Designing a minibinder for an ABM domain-containing protein

Our target is an ABM domain-containing protein from an unclassified Methylophaga, and the sequence we use may be just one domain of it. The site lies near its C-terminal end, where a helical stretch runs into a strand and hydrophobic side chains are interspersed with glutamates.

The target sequence: MNKTDYVIDVAVFTVKEEFVAQLPTIRADLRQALKGFSGFLGLESLSPIGDSRIFVDLAKWDTMESVKVVAQAFESGDERFLPLMEAVEELNFMGYFQP

The starting design, a helical minibinder of 78 residues: SAEARWPREAFAMQFLIAQLRVLVAENPGNEELRRILEEAEEALREAKEAVKRGDDPDEVTRRLKRKRRELRARVAAV

Predicted complex (target, then binder):
Amino acid sequence: MNKTDYVIDVAVFTVKEEFVAQLPTIRADLRQALKGFSGFLGLESLSPIGDSRIFVDLAKWDTMESVKVVAQAFESGDERFLPLMEAVEELNFMGYFQP
Amino acid sequence: SAEARWPREAFAMQFLIAQLRVLVAENPGNEELRRILEEAEEALREAKEAVKRGDDPDEVTRRLKRKRRELRARVAAV
């Protein structure tokens, strides 16, 4: 039976210039950290076209409750998310979407 | 660590804002929720501007965290 309901966490963020080269590694580590949370369905990591330091992550979750758990870990300072937090210059947008 | 504190707090407030937008849409007659959302958006905007103009990020972070905790308590009371 296919699962068709999901939530997308859309994050648009600006990366500090000195961290751009590290971002592929930071994103790979982020994907591994997210796999440790129940309900994680995938992470799509988008890079800008052209000369920009603004990036987009699309994190897919089975339910909003699953998203709440990972968001609480972010808020509590879970060390698995600190490399991303250090690299971010600005969080331009964050929101939750459904099909 | 100190270098991660500001981005973490900015993320936390943005997460609260995202949750508030859901709550406001689900409760369109609730004026207190709309006021809380407006305050959260203004607080985050002001904090970002403060960091850009060179204010101490630790002081900005402490102020924003205090506001976020206030707003969370008000949401719980609604």
């Amino acid at each position: 039976m296919n699962k068709t309901d999901y939530v997308i966490d859309v994050a648009v963020f600006t990366v500090k210039e000195e961290f751009v080269a590290q971002l592929p590694t930071i994103r790979a580590d982020l994907r591994q950290a997210l796999k440790g949370f129940s309900g994680f369905l995938g992470l799509e990591s988008l890079s800008p076209i052209g000369d920009s330091r603004i990036f987009v992550d699309l994190a897919k979750w089975d339910t909003m409750e699953s998203v709440k758990v990972v968001a609480q870990a972010f808020e509590s300072g879970d060390e698995r998310f600190l490399p991303l937090m250090e690299a971010v210059e600005e969080l331009n947008f964050m929101g939750y979407f459904q099909p | 660590s100190a270098e991660a504190r500001w981005p973490r707090e900015a993320f936390a407030m943005q997460f609260l804002i995202a949750q508030l937008r859901v709550l406001v849409a689900e409760n369109p007659g609730n004026e207190e929720l709309r006021r809380i959302l407006e305050e959260a958006e203004e607080a985050l905007r002001e904090a970002k501007e403060a960091v850009k103009r060179g204010d101490d990020p630790d002081e900005v972070t402490r102020r924003l965290k205090r506001k976020r905790r206030e707003l969370r308590a008000r949401v719980a009371a609604v």

Every structure and outcome here is a computed prediction, and none has been tested in the laboratory.

At the outset, the binder's first helix makes most of the contacts. Its Phe11 sits among the target's Phe74, Met85, Val88 and Leu91, with Pro7, Arg8, Ala12, Gln14, Phe15 and Ala18 touching the surrounding surface. From the second helix, Lys48 reaches the target's Glu90 and the backbone of Leu91, and from the third, Arg68 and Arg72 form salt bridges with the target's Glu75. We make each substitution in the working design, meaning the best one so far, and compare the result with it.

1. We begin with P7I and F15R, both in the first helix, and together they are predicted to boost binding. The binder's Pro7 touches the target's Met85, while isoleucine reaches Val88 as well. Arg15 keeps the phenylalanine's contact with the target's Ala71 and adds Met94. Elsewhere, the backbone of the binder's Ser1 gains a hydrogen bond to the target's Glu86, and Phe11 loses Val88. Isoleucine restores a backbone NH that proline lacks, and arginine's long stem can lie against hydrophobic groups, so either could be helping. We carry both forward.

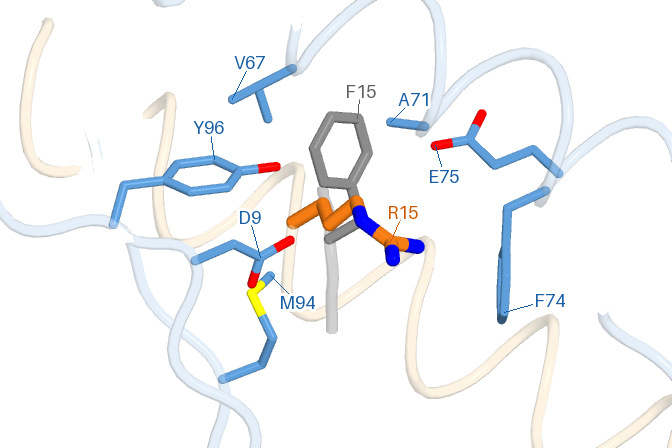
F15R with the old side chain in gray, the new one in orange and target residues, including Ala71, Glu75, Met94 and Tyr96, in blue. Only one of the repeated predictions is pictured each time, with dashes for its possible hydrogen bonds; the text goes by what most predictions agree on, which may be fewer bonds.

2. Next come E3I and I7L, which are predicted to diminish binding sharply. In the working design, Glu3 forms a salt bridge with the target's Lys16, and Ile7 rests against Met85 and Val88. The variant cannot be placed reliably on the target, so we have no new contacts to read. Removing the charge and reshaping the hydrophobic side chain are both plausible causes, and we keep neither substitution.

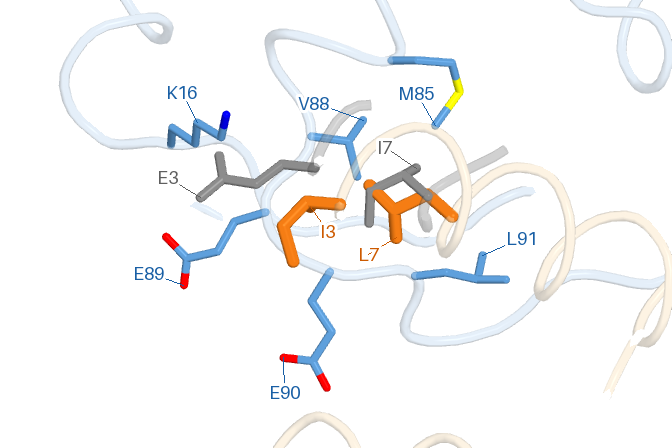
I7L and E3I, shown with the target's Lys16, Met85, Val88 and Leu91.

3. With S1Y and I7F, the prediction is a large loss of binding. Ser1, at the binder's N-terminal tip, hydrogen bonds to the target's Glu86 through both backbone and side chain. Again the variant's position is too uncertain to interpret. An aromatic ring may be too bulky for the place Ile7 fills beside the target's Met85 and Val88, but the tyrosine could also be responsible. The working design stands.

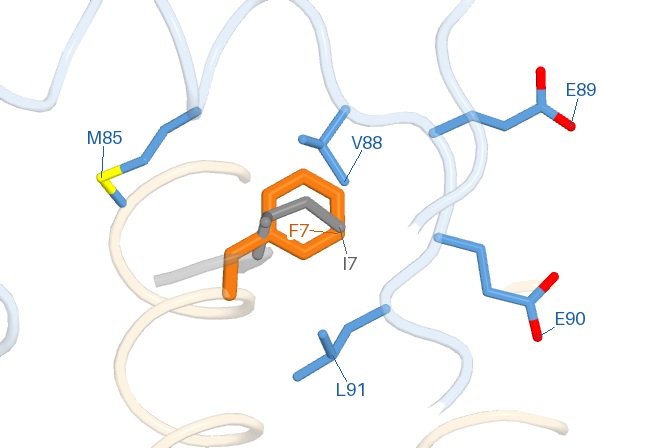
I7F, shown with the target's Met85, Val88 and Leu91.

4. Q14I, on its own in the first helix, is predicted to diminish binding. The binder's Gln14 lies against the target's Leu91 and Met94 and hydrogen bonds to the backbone of Met94. Isoleucine keeps the packing but has no polar group to make the bond. We can infer that this part of the strand offers a polar partner that hydrocarbon alone cannot satisfy, and glutamine stays.

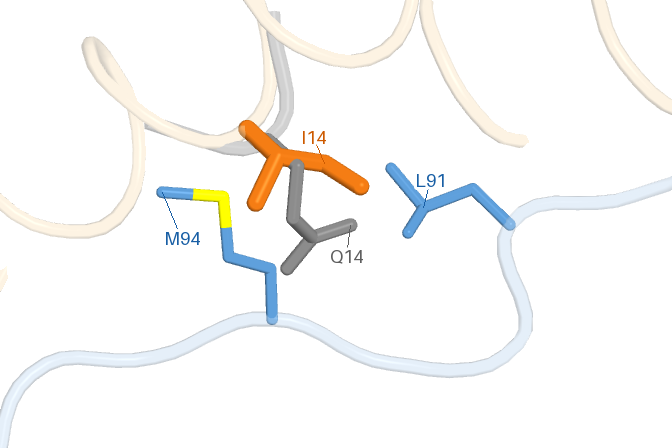
Q14I, shown with the target's Leu91 and Met94.

5. Pairing E3M with K48R is expected to diminish binding. On the second helix, arginine makes the same hydrogen bond to the target's Leu91 backbone as Lys48 does. Met3, however, gives up the salt bridge to the target's Lys16 and finds no lasting partner. The binder also loses a hydrogen bond from Ser1 to Glu86, while Phe11 picks up Val88 and Gln19 picks up Tyr96. The polar losses may outweigh the added packing, and we leave both substitutions behind.

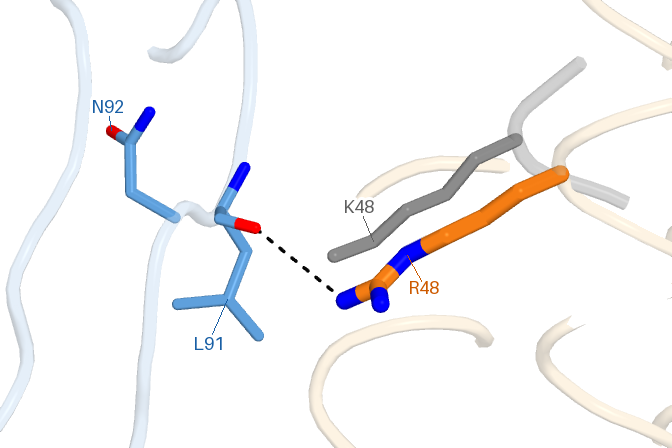
K48R, shown with the target's Leu91 and Asn92.

6. Now take S1A and R72V, a combination predicted to diminish binding. Ser1's hydrogen bonds to the target's Glu86 give way to a glancing contact from alanine. Arg72, on the third helix, only grazes the target's Glu75 at this stage, and valine makes no persistent contact. The binder's Arg8 also slips off the target's Phe74 and Met85. Both substitutions remove a polar group near a glutamate, so either may be costly, and neither is kept.

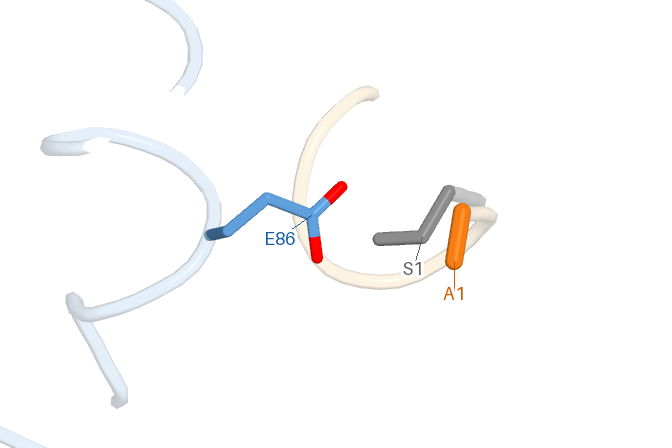
S1A, shown with the target's Glu86.

7. A10D, a single substitution in the first helix, is predicted to boost binding greatly. Ala10 only brushes the target's Leu91, and aspartate has no stable contact with the target at all. Instead, the whole binder shifts. Its Ile7 gains the target's Leu82 and Glu86, and its Arg8 hydrogen bonds to the backbone of Gly77, while Ser1 and Ala4 let go of Glu86. Perhaps a charge beside that hydrophobic, glutamate-flanked surface disfavors the old placement, although the contacts do not establish why the binder moves. This becomes our working design.

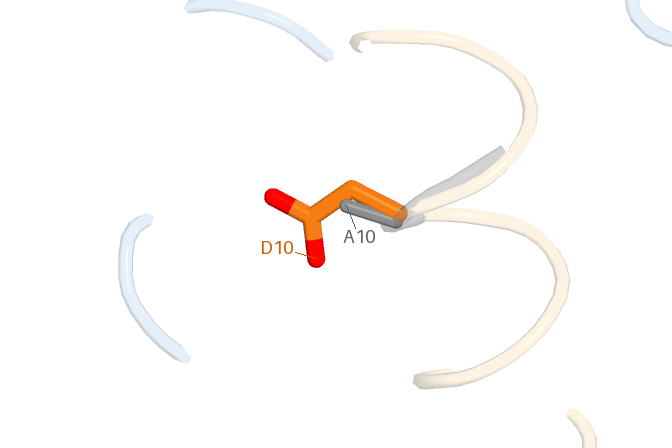
A10D, with the old binder laid onto the new pose.

8. From there we make E3R and R8T, and the pair is predicted to boost binding. In the shifted pose Glu3 has no regular partner, and arginine makes only light contact with the target's Glu86. Thr8 stays against the target's Gly77 but lacks the arginine's backbone hydrogen bond. Contact with the target's Leu82 passes from Ile7 to Ala4, and the binder's Arg15 loses Phe74 and its salt bridge to Glu75. These contacts do not readily explain the gain. A positive charge may suit the acidic neighborhood, or a shorter residue may fit better against glycine. Both substitutions go forward.

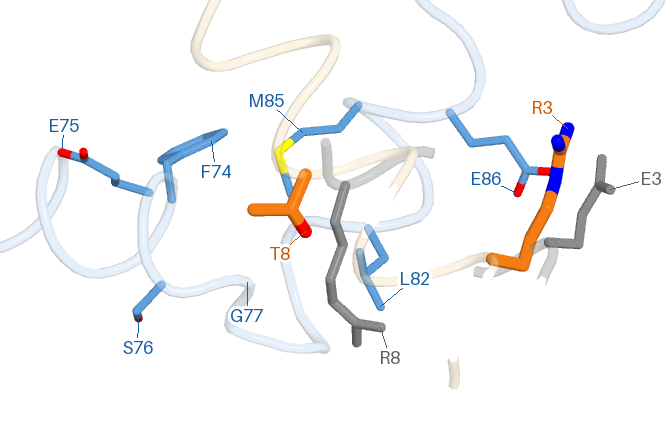
R8T and E3R, shown with the target's Glu75, Gly77, Leu82 and Glu86.

9. For A4I, we see a steep drop in predicted binding. The binder's Ala4, early in the first helix, touches the target's Leu82, and so does isoleucine, with no new partner to show for its size. The contacts leave the drop unexplained, but a reasonable inference is that a methyl group already fills the available room. We keep alanine.

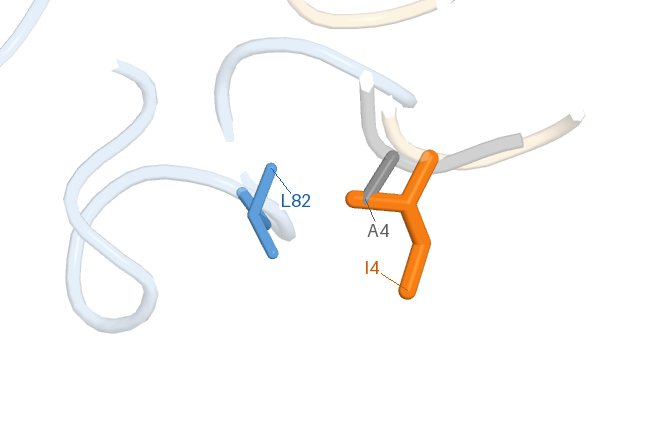
A4I, shown with the target's Leu82.

10. A4L together with R68E is predicted to diminish binding severely. Leucine, like alanine, meets the target's Leu82. On the third helix, Glu68 loses the arginine's salt bridge to the target's Glu75, and the bridge from Arg72 goes too. Setting one carboxylate near another is probably unfavorable, but enlarging position 4 is costly by itself in design 9, so we cannot assign the loss to the charge alone. The working design is unchanged.

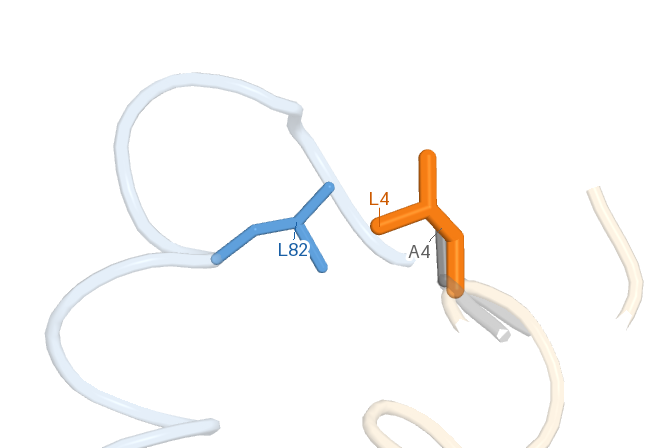
A4L, shown with the target's Leu82.

11. Here we combine I7L and T8I, which are predicted to diminish binding. Ile7 touches the target's Met85 and Glu86, whereas leucine keeps only Glu86. Ile8 retains threonine's contact with the target's Gly77 and adds Leu82. Leucine branches one carbon farther from the backbone than isoleucine, which may make it a poorer fit against Met85, though the substitution at position 8 could contribute too. We retain Ile7 and Thr8.

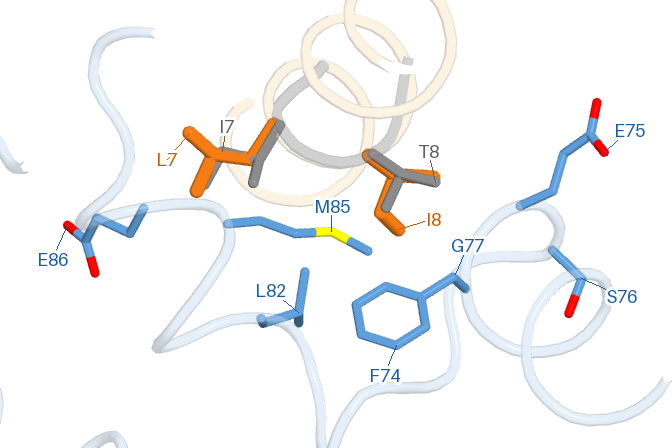
T8I and I7L, shown with the target's Gly77, Leu82, Met85 and Glu86.

12. Q14L and R72E are expected to diminish binding substantially. By now the binder's Gln14 hydrogen bonds to the backbone of the target's Glu89 and Leu91 and rests against Glu90. Leucine cannot make those bonds and lies on Leu91 and Met94 instead, while Glu72 forfeits the salt bridge to the target's Glu75. The binder shifts, with Ser1 bonding to Glu86 and Arg3 to the Glu89 backbone, but Ala4, Ile7 and Thr8 come away from Leu82, Glu86 and Gly77, respectively. Losing polar anchors on separate helices probably unsettles the pose, and we discard the pair.

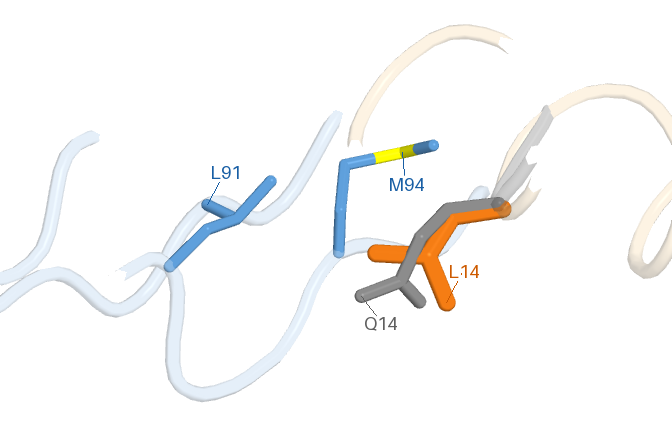
Q14L, with the old binder laid onto the new pose, shown with the target's Leu91 and Met94.

13. When Q14H accompanies R72E, predicted binding falls a long way. Histidine can form hydrogen bonds, yet here it behaves like leucine, settling on the target's Leu91 and Met94 without glutamine's backbone bonds. The binder's Glu72 again has no partner, and the pose shifts, costing Ala4, Ile7 and Thr8 the same contacts. Glutamine's flexible amide may offer a geometry that a ring cannot match. Because this design and the previous one share R72E, however, that charge reversal could account for much of both losses. We keep Gln14 and Arg72.

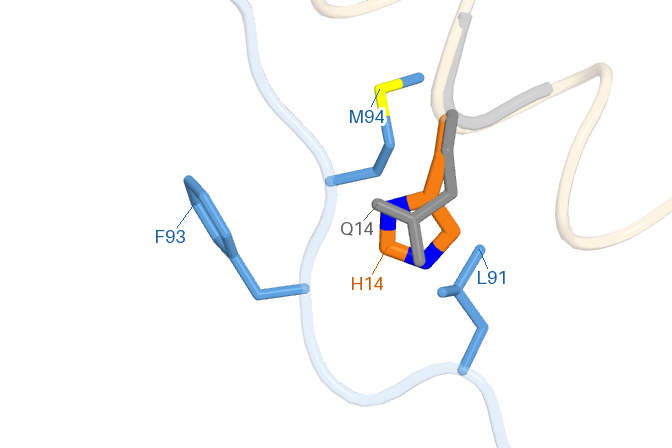
Q14H, with the old binder laid onto the new pose, shown with the target's Leu91, Phe93 and Met94.

14. Toward opposite ends of the first helix we make A4W and V22I, and they are predicted to diminish binding markedly. Tryptophan spreads beyond the target's Leu82 to Met85 and Glu86, while position 22 trades the target's Phe93 for Met64. As the binder shifts, Ile7 exchanges Glu86 for Val88, Phe11 exchanges Val88 for Leu91, and Thr8 leaves Gly77. The large ring may be levering the helix out of place, consistent with the other enlargements of Ala4, though Ile22 may share the responsibility. Neither is carried forward.

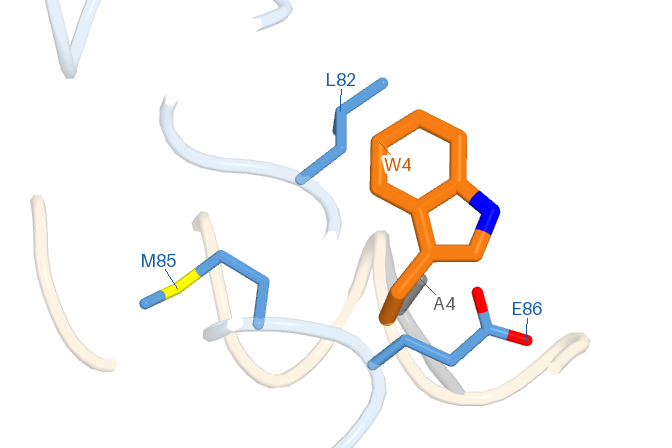
A4W, with the old binder laid onto the new pose, shown with the target's Leu82, Met85 and Glu86.

15. R21E, late in the first helix, brings a large predicted loss of binding. The binder's Arg21 forms a salt bridge with the target's Glu90, and glutamate makes no sustained contact in its place. The hydrogen bond from the binder's Lys48 to the target's Glu89 backbone disappears as well. With just one substitution, we have good reason to infer that this acidic stretch prefers a positive partner, and arginine stays.

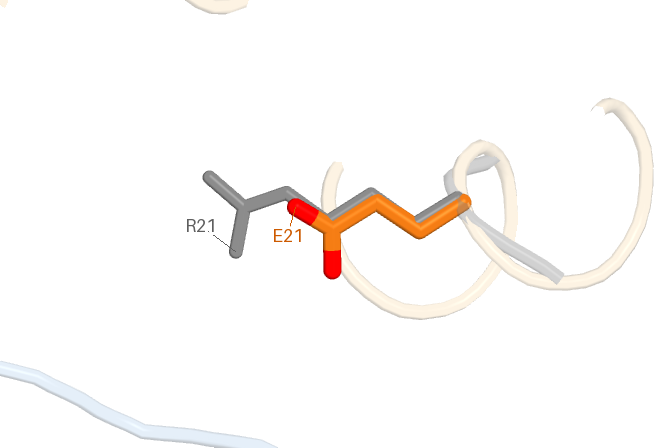
R21E, with the old binder laid onto the new pose.

16. A2S, at the start of the first helix, is predicted to leave binding essentially unchanged. Neither alanine nor serine is in regular contact with the target, so the added hydroxyl presumably just faces solvent. We stay with the working design.

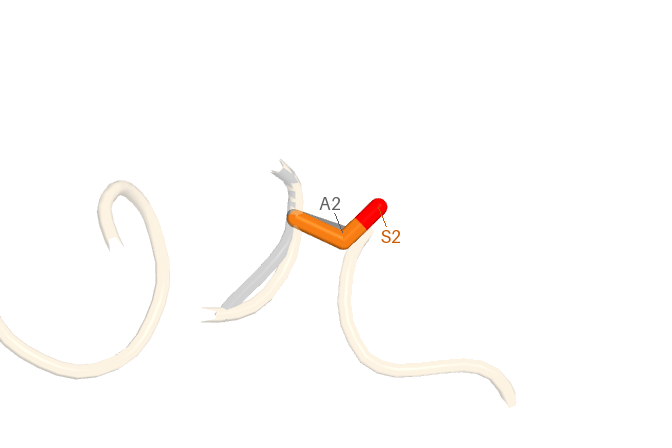
A2S in close-up, with no target residue near enough to be drawn.

The best design overall is design 8, which carries E3R, P7I, R8T, A10D and F15R. It has a confidently modelled interface and is predicted to bind far better than the starting design.

Its sequence: SARARWITEDFAMQRLIAQLRVLVAENPGNEELRRILEEAEEALREAKEAVKRGDDPDEVTRRLKRKRRELRARVAAV

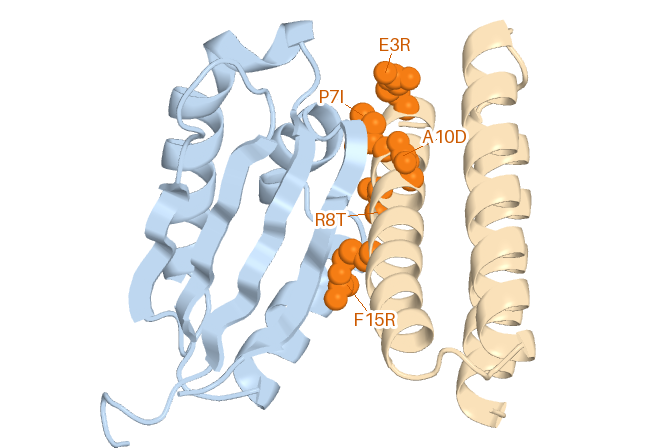
The final complex, with the target in pale blue, the binder in pale orange and the side chains that differ from the start as orange spheres.

So what does this target want from a binder? The predictions favor a helix that fits closely along its hydrophobic surface: a small alanine at position 4 against the target's Leu82, isoleucine at 7 against Met85 and Glu86, and threonine at 8 against Gly77. Phe11, never varied here, sits among the target's Phe74, Met85 and Val88. Farther along, the binder's Arg15 lies over Leu91 and Met94 and hydrogen bonds to Tyr96, while its Ala18 and Val22 meet Phe93.

Around that packing, the predictions favor polar anchors. The binder's Gln14 and Lys48 hydrogen bond to the backbone of the target's strand, Arg21 pairs with the target's Glu90, and Arg68 and Arg72 pair with its Glu75. Aspartate is favored at position 10, apparently for its effect on the pose, since it has no partner of its own.

The predictions argue against extra bulk at position 4, replacing the amide at 14 and making Arg21 acidic. Less certainly, since they come only in pairs of substitutions, they also argue against leucine or phenylalanine at 7 and glutamate at 68 or 72. On this surface they favor a close fit, preserved backbone hydrogen bonds and positive charges facing the target's Glu75 and Glu90.